How does an antibody grip a largely helical surface where hydrophobic side chains lie among serines, arginines and acidic residues? Covering the nonpolar parts also strips water from their polar neighbours, which then need suitable partners. That is the problem posed by the target here, a DUF1652 domain-containing protein from Pseudomonas.

Target sequence: MFSKTDIQRVLETAFLPSKCECVVALDETFSVKLLHPESGDIQLYVKGLSLSEVESSRSIARLVLSLREQRDLMGLMDLSMRRSA

Starting antibody Fv: VH: DVQLQESGPSLVKPSQTLSLTCSVTGDSITRHEWSWIRKFPGNRLEYMGYVDSKGDIYYNPSLKSRISITRDTSKNQYYLDLNSVTTEDTATYYCANDLNGYWGQGTLVTVSA VL: DIVLTQSPATLSVTPGNSVSLSCRASQSVGIFLHWYQQKSHESPRLLIKFAKFLASGIPSRFSGSGSGTDFTLSINSVETEDFGMYFCQQGLTPPSTFGGGTKLEIK

Here is the predicted structure of the unmutated complex.
Amino acid sequence: MFSKTDIQRVLETAFLPSKCECVVALDETFSVKLLHPESGDIQLYVKGLSLSEVESSRSIARLVLSLREQRDLMGLMDLSMRRSA
Amino acid sequence: DVQLQESGPSLVKPSQTLSLTCSVTGDSITRHEWSWIRKFPGNRLEYMGYVDSKGDIYYNPSLKSRISITRDTSKNQYYLDLNSVTTEDTATYYCANDLNGYWGQGTLVTVSA
Amino acid sequence: DIVLTQSPATLSVTPGNSVSLSCRASQSVGIFLHWYQQKSHESPRLLIKFAKFLASGIPSRFSGSGSGTDFTLSINSVETEDFGMYFCQQGLTPPSTFGGGTKLEIK
Repeated sequence: MFSKTDIQRVLETAFLPSKCECVVALDETFSVKLLHPESGDIQLYVKGLSLSEVESSRSIARLVLSLREQRDLMGLMDLSMRRSA
Repeated sequence: DVQLQESGPSLVKPSQTLSLTCSVTGDSITRHEWSWIRKFPGNRLEYMGYVDSKGDIYYNPSLKSRISITRDTSKNQYYLDLNSVTTEDTATYYCANDLNGYWGQGTLVTVSA
Repeated sequence: DIVLTQSPATLSVTPGNSVSLSCRASQSVGIFLHWYQQKSHESPRLLIKFAKFLASGIPSRFSGSGSGTDFTLSINSVETEDFGMYFCQQGLTPPSTFGGGTKLEIK
């Protein structure tokens, strides 16, 4: 199985050009923070993910796709809020 | 030191069920993903399906009506059943552990009358 | 299904020279592209995972690059034990699929 460091490196590469900060906690959970590559604005921040989410190429792929979808949805919600202000 | 070994018949008649066993040593099949992959004559590889650490099963849709993957955690073995075989199912069958790069030796199964 | 197209189909090289093998995906697979070697009468051997990360025990003369749809496996200073088949595999979109392979042979 991947080391914790290998998992961090794979996830941080998977979201380029977005910057990804992946932090593994002692309780075997991890967080993913996605930042806009130019502005540095937080696009998505998810905590409490289980290391069981990253057991295989397929589970890592599912997680990456899910987080990209969540990031894109958050972007649409932010644009909607700006227009209603 | 993880090892995988396929076992089962080398000759199966058309319309029968192809049944293979993968015996795993050096790690528990309750960890990681455990796959079946086959290689046809002419070097074409096909990912057939896998069982994950939770015991959930995933099949290639092209095989879904014919394939069954099961496991026995007490024997540390997992299994492939492929129903209604034809000569086009002649291939070398491998069991494998995805991200850790462990593969069995492979077993050639010939489907012939 | 995602089609992986490997080129060239056959690559002849003199030991000591360097080579590059191409894998192109019919749609983006991100970094979820893995490389295998298979020598005659052997099982496939994982070389590179996630486009560029060397698998355990693989010599540093092997390297991988690319993302999205275009991927390259490079072998610096080919050795006689490197001849055989090379396959790429995508692991992003089910079902997982393999390329048709590149045969690396002695010139």

Binder residues are marked HC for the heavy chain or LC for the light chain, and unmarked residues belong to the target. Numbering runs sequentially along each chain and follows no antibody convention. All structures and binding changes come from a computational model that scores predicted interfaces, and none is measured. Each round is compared with the baseline, the best design up to that point.

What happens when LC F32Y + F53R adds a hydroxyl in CDR-L1 and a positive charge in CDR-L2? The pair is predicted to be strongly deleterious. In the baseline, LC Phe32 rests against Ile60, Ala61 and Val64, while LC Phe53 lies on Arg9 and Val10. The mutant cannot be placed reliably on the target, so its contacts are unknown. Burying a hydroxyl among nonpolar groups could be costly, as could setting an arginine beside Arg9, but the effects cannot be separated.

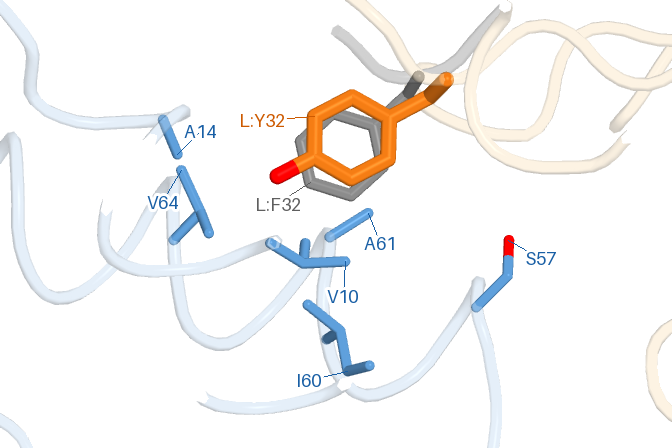
LC F32Y, with the old side chain in gray, the new one in orange and target residues, including Ile60, Ala61 and Val64, in blue. Each close-up shows one of several predicted models, with close polar atoms joined by dashes; a bond that most other predictions lack is treated as absent in the text.

How does HC S53E + LC I31F, an acid in CDR-H2 and a ring in CDR-L1, compare? It comes out level in the prediction and is not kept. HC Ser53 only grazes Glu55, and the glutamate does no more with Ser52. LC Phe31 retains the isoleucine's contacts with Thr13 and Ala14 and extends to Val10. Elsewhere, HC His32 gains a hydrogen bond to Glu55 while LC Leu92 leaves Leu65, so gains and losses may cancel.

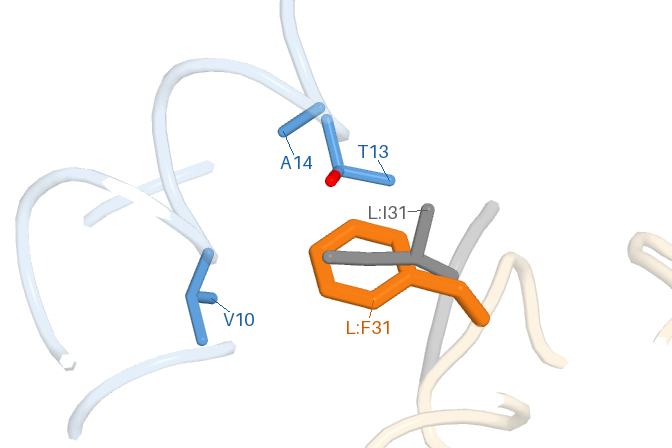
LC I31F beside target Val10, Thr13 and Ala14.

What follows from LC F32L + P94W, which removes a ring from CDR-L1 and puts tryptophan in CDR-L3? This design is far inferior by the score. LC Pro94 has no stable contact in the baseline, and the mutant again yields no trustworthy bound structure. Leucine may cover Ile60, Ala61 and Val64 less well than phenylalanine, or the tryptophan may not fit.

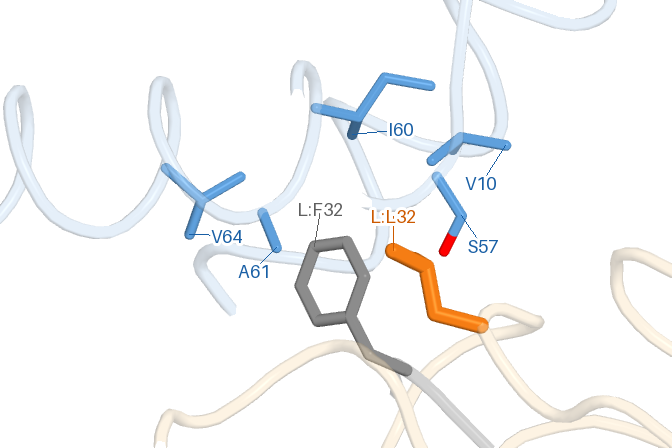
LC F32L near target Ile60, Ala61 and Val64.

What does HC D52N, turning a CDR-H2 carboxylate into an amide, do? It is expected to enhance affinity and enters the baseline. HC Asp52 has no lasting partner, whereas the asparagine brushes Glu55. HC Asp98 now meets Ser56 and hydrogen-bonds to the Ser57 backbone, and HC Asn100 bonds to the Phe2 backbone, although LC Leu92 loses Leu65. Since asparagine keeps nearly the same shape, a plausible explanation is that removing a negative charge near Glu55 lets the heavy-chain loops settle.

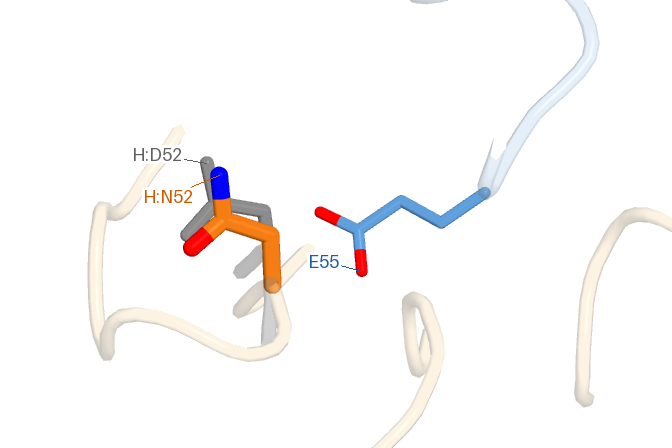
HC D52N next to target Glu55.

How does shortening a CDR-H1 acid by one methylene, HC E33D, play out? The predicted effect is strongly negative. Both side chains touch and hydrogen-bond to Ser56 and form a salt bridge with Arg58. Around them, HC Asp98 gives up Ser56 and Ser57 for a salt bridge to Arg58, and LC Ile31 loses Thr13, while HC His32 bonds to the Glu55 backbone and HC Tyr47 meets Arg58. The shorter acid may pull the interface out of position, but the contacts do not clearly explain so large a penalty.

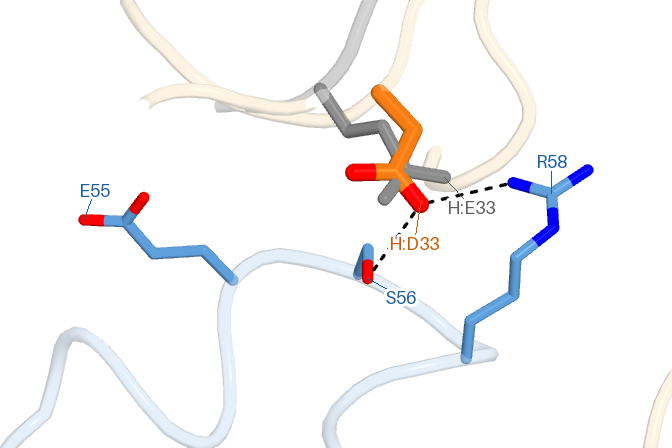
HC E33D with target Glu55, Ser56 and Arg58.

What is the effect of LC P94D, which places an acid in CDR-L3? The mutation is predicted to be beneficial and is carried forward. In the current baseline, LC Pro94 leans on Arg58. Aspartate preserves that contact and adds salt bridges to Arg58 and Arg62. HC Tyr47 also comes against Arg58, while HC Asp98 releases Ser56 and Ser57. The gain probably comes from giving these neighbouring arginines an opposite charge, which proline cannot supply.

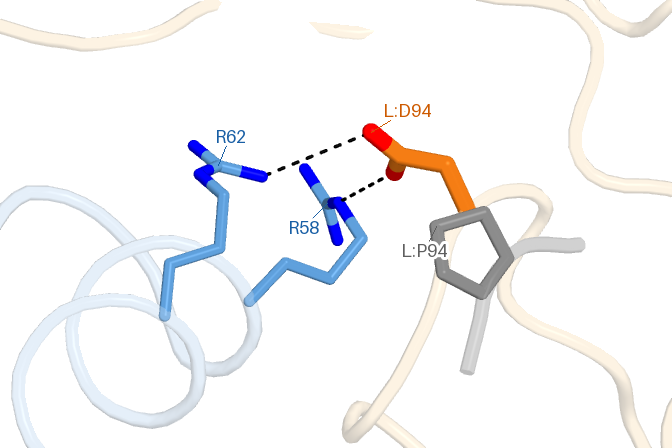
LC P94D beside target Arg58 and Arg62.

Where does LC F50W + D94I, enlarging a CDR-L2 ring and making the CDR-L3 site nonpolar, leave the design? It comes out far behind in the prediction. LC Phe50 sits among Phe2, Val10, Ser57 and Ile60, and tryptophan gains a hydrogen bond to Ser57 but loses Ile60. LC Ile94 makes no persistent contact, so the salt bridges to Arg58 and Arg62 disappear. Heavy-chain hydrogen bonds to Glu55 and Phe2 go too. Lost charge pairing and an oversized ring could each contribute.

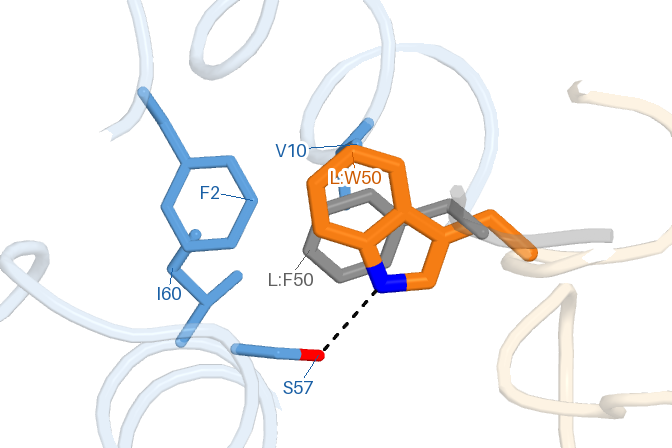
LC F50W among target Phe2, Val10, Ser57 and Ile60.

What if HC L99G deletes a side chain from CDR-H3? The change is predicted to be neutral, and leucine stays. HC Leu99 presses on Phe2 and Ser56, whereas glycine merely skims Phe2 and Glu55. HC Asn100 switches its hydrogen bond from Phe2 to Met1, and LC Ile31 and LC Phe32 reach Val10, though contact with Ala14 and the Arg62 salt bridge are lost. The interface seems able to rearrange around the gap.

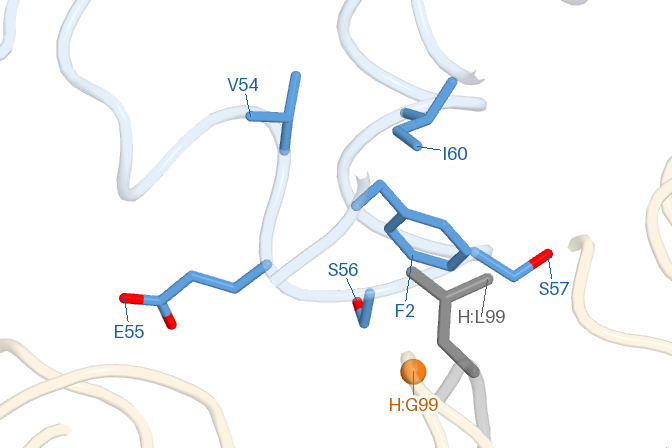
HC L99G with target residues including Phe2, Glu55 and Ser56.

How does another CDR-L3 acid, LC T93D, fare? It ties with the baseline by the score and is set aside. LC Thr93 lies at the very edge of Arg58, and the aspartate finds no regular partner. HC Glu33 also loses its hydrogen bond to Ser56. Being next to a salt-bridging residue in sequence is apparently not enough, since a carboxylate must also point toward the arginine.

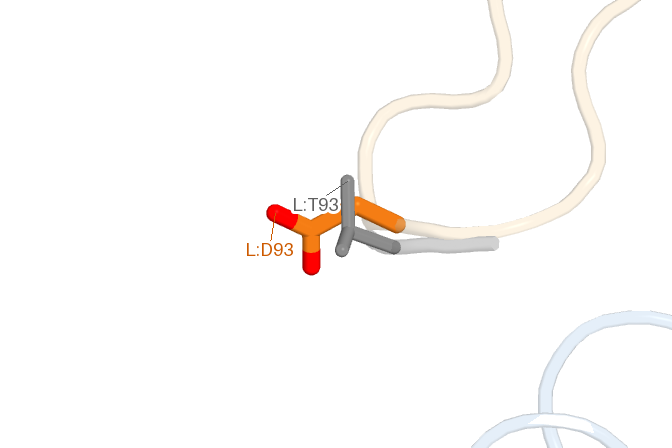
LC T93D, with no target residue near enough to be drawn.

What comes of lengthening the existing CDR-L3 acid with LC D94E? Affinity is expected to stay about the same, so aspartate remains. Glutamate still lies against Arg58 but forms a salt bridge only with Arg62, and LC Lys49 loses its pairing with Asp6. This position appears to accept either acid, perhaps because the flexible arginines offer alternative partners.

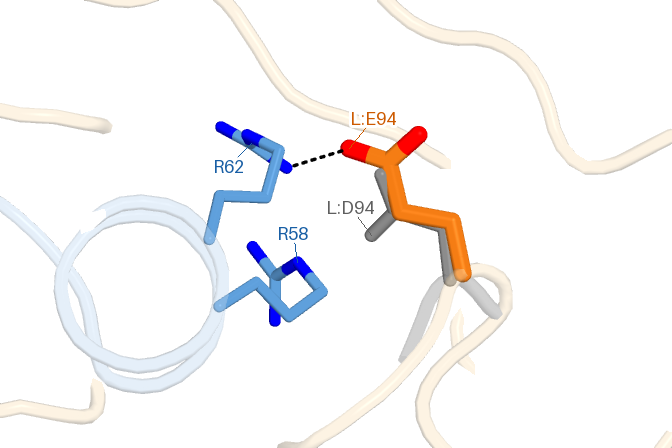
LC D94E beside target Arg58 and Arg62.

What does trimming a CDR-H1 imidazole to a methyl group, HC H32A, change? The predicted effect is negligible, and the baseline stands. Histidine and alanine both make only glancing contact with Glu55, and no other contact shifts. The ring therefore seems to contribute little in this setting.

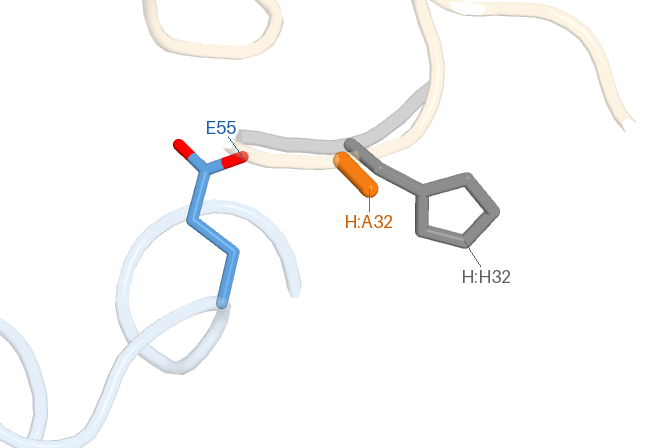
HC H32A near target Glu55.

How does the design respond to HC Y102V + LC F50A, which shrinks residues in CDR-H3 and CDR-L2? The pair is expected to reduce affinity sharply. HC Tyr102 has only a marginal contact with Met1 to lose. LC Ala50, however, scarcely reaches Phe2 and Val10 and abandons Ser57 and Ile60. Heavy-chain contacts with Glu55, Arg58 and Phe2 also lapse, despite new light-chain contacts with Val10 and Met1. A cavity left by LC Phe50 is the likelier cause, although neither mutation is tested alone.

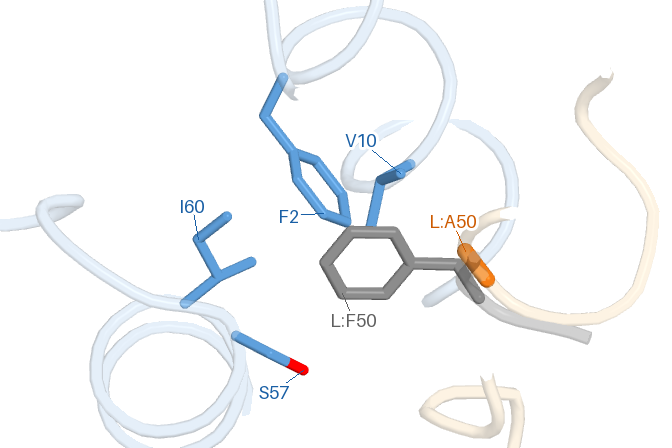
LC F50A among target Phe2, Val10, Ser57 and Ile60.

What about making CDR-H3 more aliphatic with HC N100L + Y102I? The prediction puts it even with the baseline, and it is not adopted. HC Leu100 covers Met1 and Phe2 as the asparagine does, but its side chain cannot hydrogen-bond to the Phe2 backbone. HC Ile102 stays clear of the target. HC Tyr50 and HC Asp98 gain hydrogen bonds while HC Glu33 and HC Tyr47 lose them, suggesting that these polar contacts are partly interchangeable.

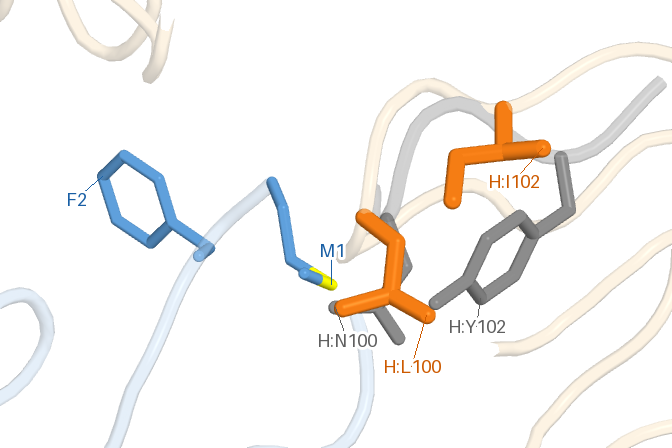
HC N100L + Y102I beside target Met1 and Phe2.

What results from LC F32N + S96H, an amide in CDR-L1 and an imidazole in CDR-L3? The combination is predicted to be highly deleterious. LC Asn32 hardly meets Ser57 and Ala61, giving up the phenylalanine's hold on Ile60, Ala61 and Val64. LC His96 hydrogen-bonds to Arg58, which the serine only grazes, and HC Leu99 reaches Ile60, but HC Glu33 loses hydrogen bonds and HC Tyr47 no longer rests on Arg58. Every design replacing LC Phe32 falls far behind, which suggests that the nonpolar patch favors this ring, though each also carries a second mutation.

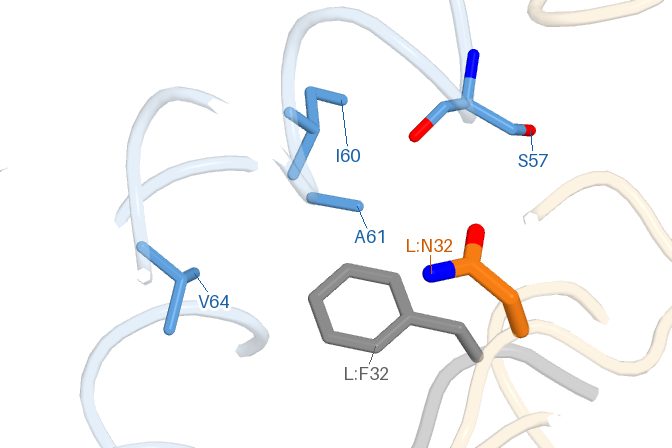
LC F32N with target Ser57, Ile60, Ala61 and Val64.

What happens when HC E33P puts proline into CDR-H1? It comes out ahead in the prediction and becomes the baseline. HC Glu33 bonds to Ser56, pairs with Arg58 and uses its backbone to bond to Glu55, but it also holds its negative charge close to Glu55. Proline gives up those bonds and simply rests against Glu55. Relief of repulsion, perhaps helped by a stiffer loop, may outweigh the losses. That reading is compatible with the aspartate result, since aspartate retains the charge.

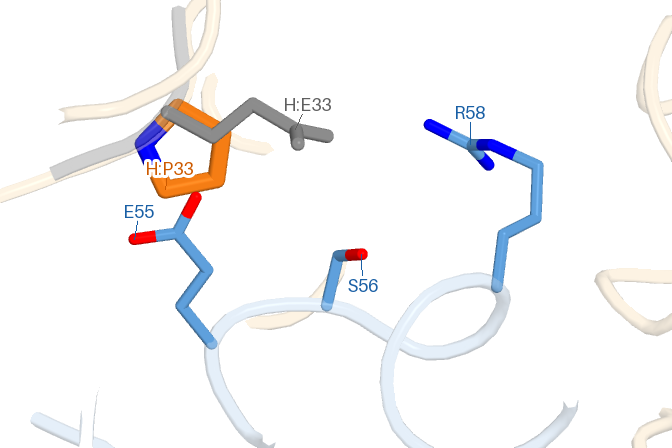
HC E33P with target Glu55, Ser56 and Arg58.

How does LC G30E + L92F, an acid in CDR-L1 and a ring in CDR-L3, compare? It is superior by the score, and both mutations are kept. LC Gly30 has no consistent contact, whereas glutamate forms a salt bridge with Arg68. LC Leu92 only skirts Ser57, Arg58 and Ala61, while phenylalanine settles onto Ala61 and Leu65. LC Asp94 loses its bridge to Arg62. Both new side chains suit their partners chemically, so either or both could supply the gain.

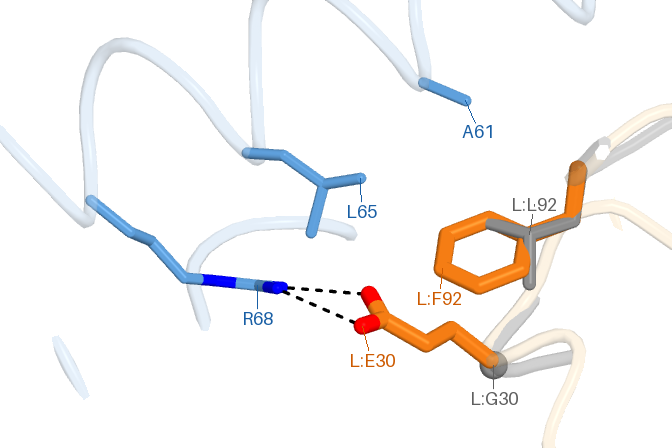
LC G30E + L92F beside target Ala61, Leu65 and Arg68.

What does removing a positive charge from CDR-L2 with LC K52Q do? It is predicted to be neutral, and lysine is retained. Either side chain just brushes Thr13, with no change elsewhere. The position probably faces mostly solvent, where its charge matters little.

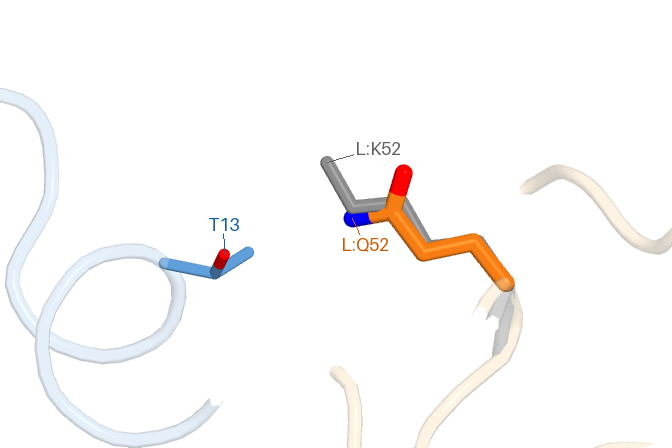
LC K52Q near target Thr13.

How does LC S56I, a branched nonpolar residue in CDR-L2, fare? No appreciable change in affinity is expected, and serine stays. Isoleucine turns a faint contact with Met1 into a closer one. A chain terminus is often mobile and exposed, which may be why covering it earns so little.

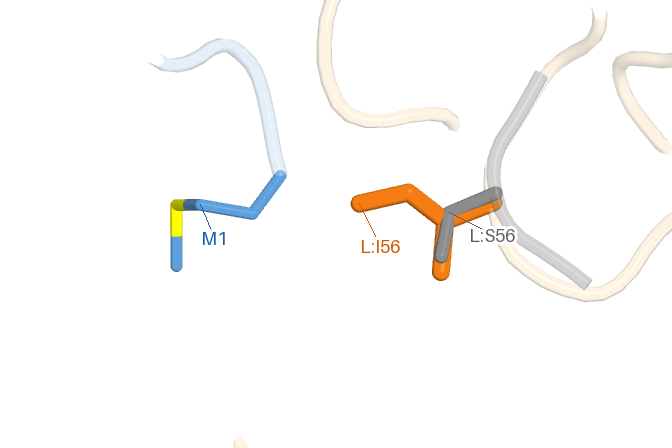
LC S56I next to target Met1.

The best design overall carries HC D52N + E33P and LC G30E + L92F + P94D. It comes out far ahead of the starting antibody in the prediction, and its interface is modelled with confidence.

Its sequence is: VH: DVQLQESGPSLVKPSQTLSLTCSVTGDSITRHPWSWIRKFPGNRLEYMGYVNSKGDIYYNPSLKSRISITRDTSKNQYYLDLNSVTTEDTATYYCANDLNGYWGQGTLVTVSA VL: DIVLTQSPATLSVTPGNSVSLSCRASQSVEIFLHWYQQKSHESPRLLIKFAKFLASGIPSRFSGSGSGTDFTLSINSVETEDFGMYFCQQGFTDPSTFGGGTKLEIK

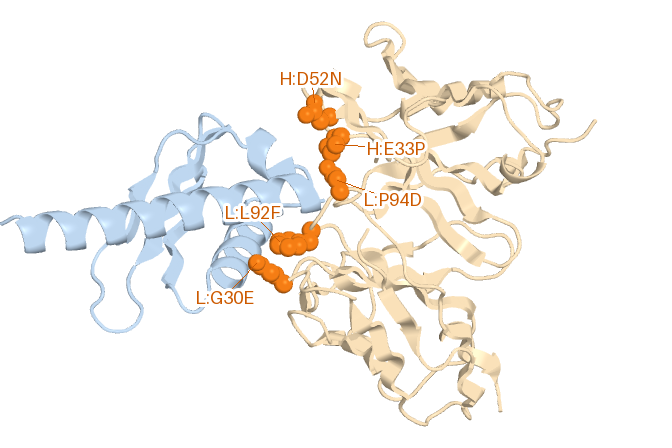
The whole final complex, with the target in pale blue, the binder in pale orange and side chains that differ from the start as orange spheres.

What, then, does this target want from a binder? The predictions favor an aromatic light-chain surface over its nonpolar patches: LC Phe50 against Phe2, Val10 and Ile60, LC Phe32 against Ile60 and Ala61, LC Phe53 along Arg9, Val10 and Thr13, and LC Phe92 on Ala61 and Leu65. Designs that shrink, enlarge or add polarity at LC positions 32, 50 or 53 score far lower, although all of that evidence comes from paired mutations. Beside these rings, LC His34 and the LC Gly91 backbone provide hydrogen bonds for Ser57.

Around this core, the predictions favor acids that actually reach an arginine: aspartate or glutamate at LC position 94 near Arg58 and Arg62, and probably LC Glu30 facing Arg68. HC Tyr47 and HC Tyr50 further enclose Arg58. Near Glu55, they favor uncharged residues, with proline at HC position 33 and asparagine at HC position 52, so acids are best avoided at both, even when they offer a salt bridge. Extra contacts at the fringe, such as with Met1, bring little predicted benefit.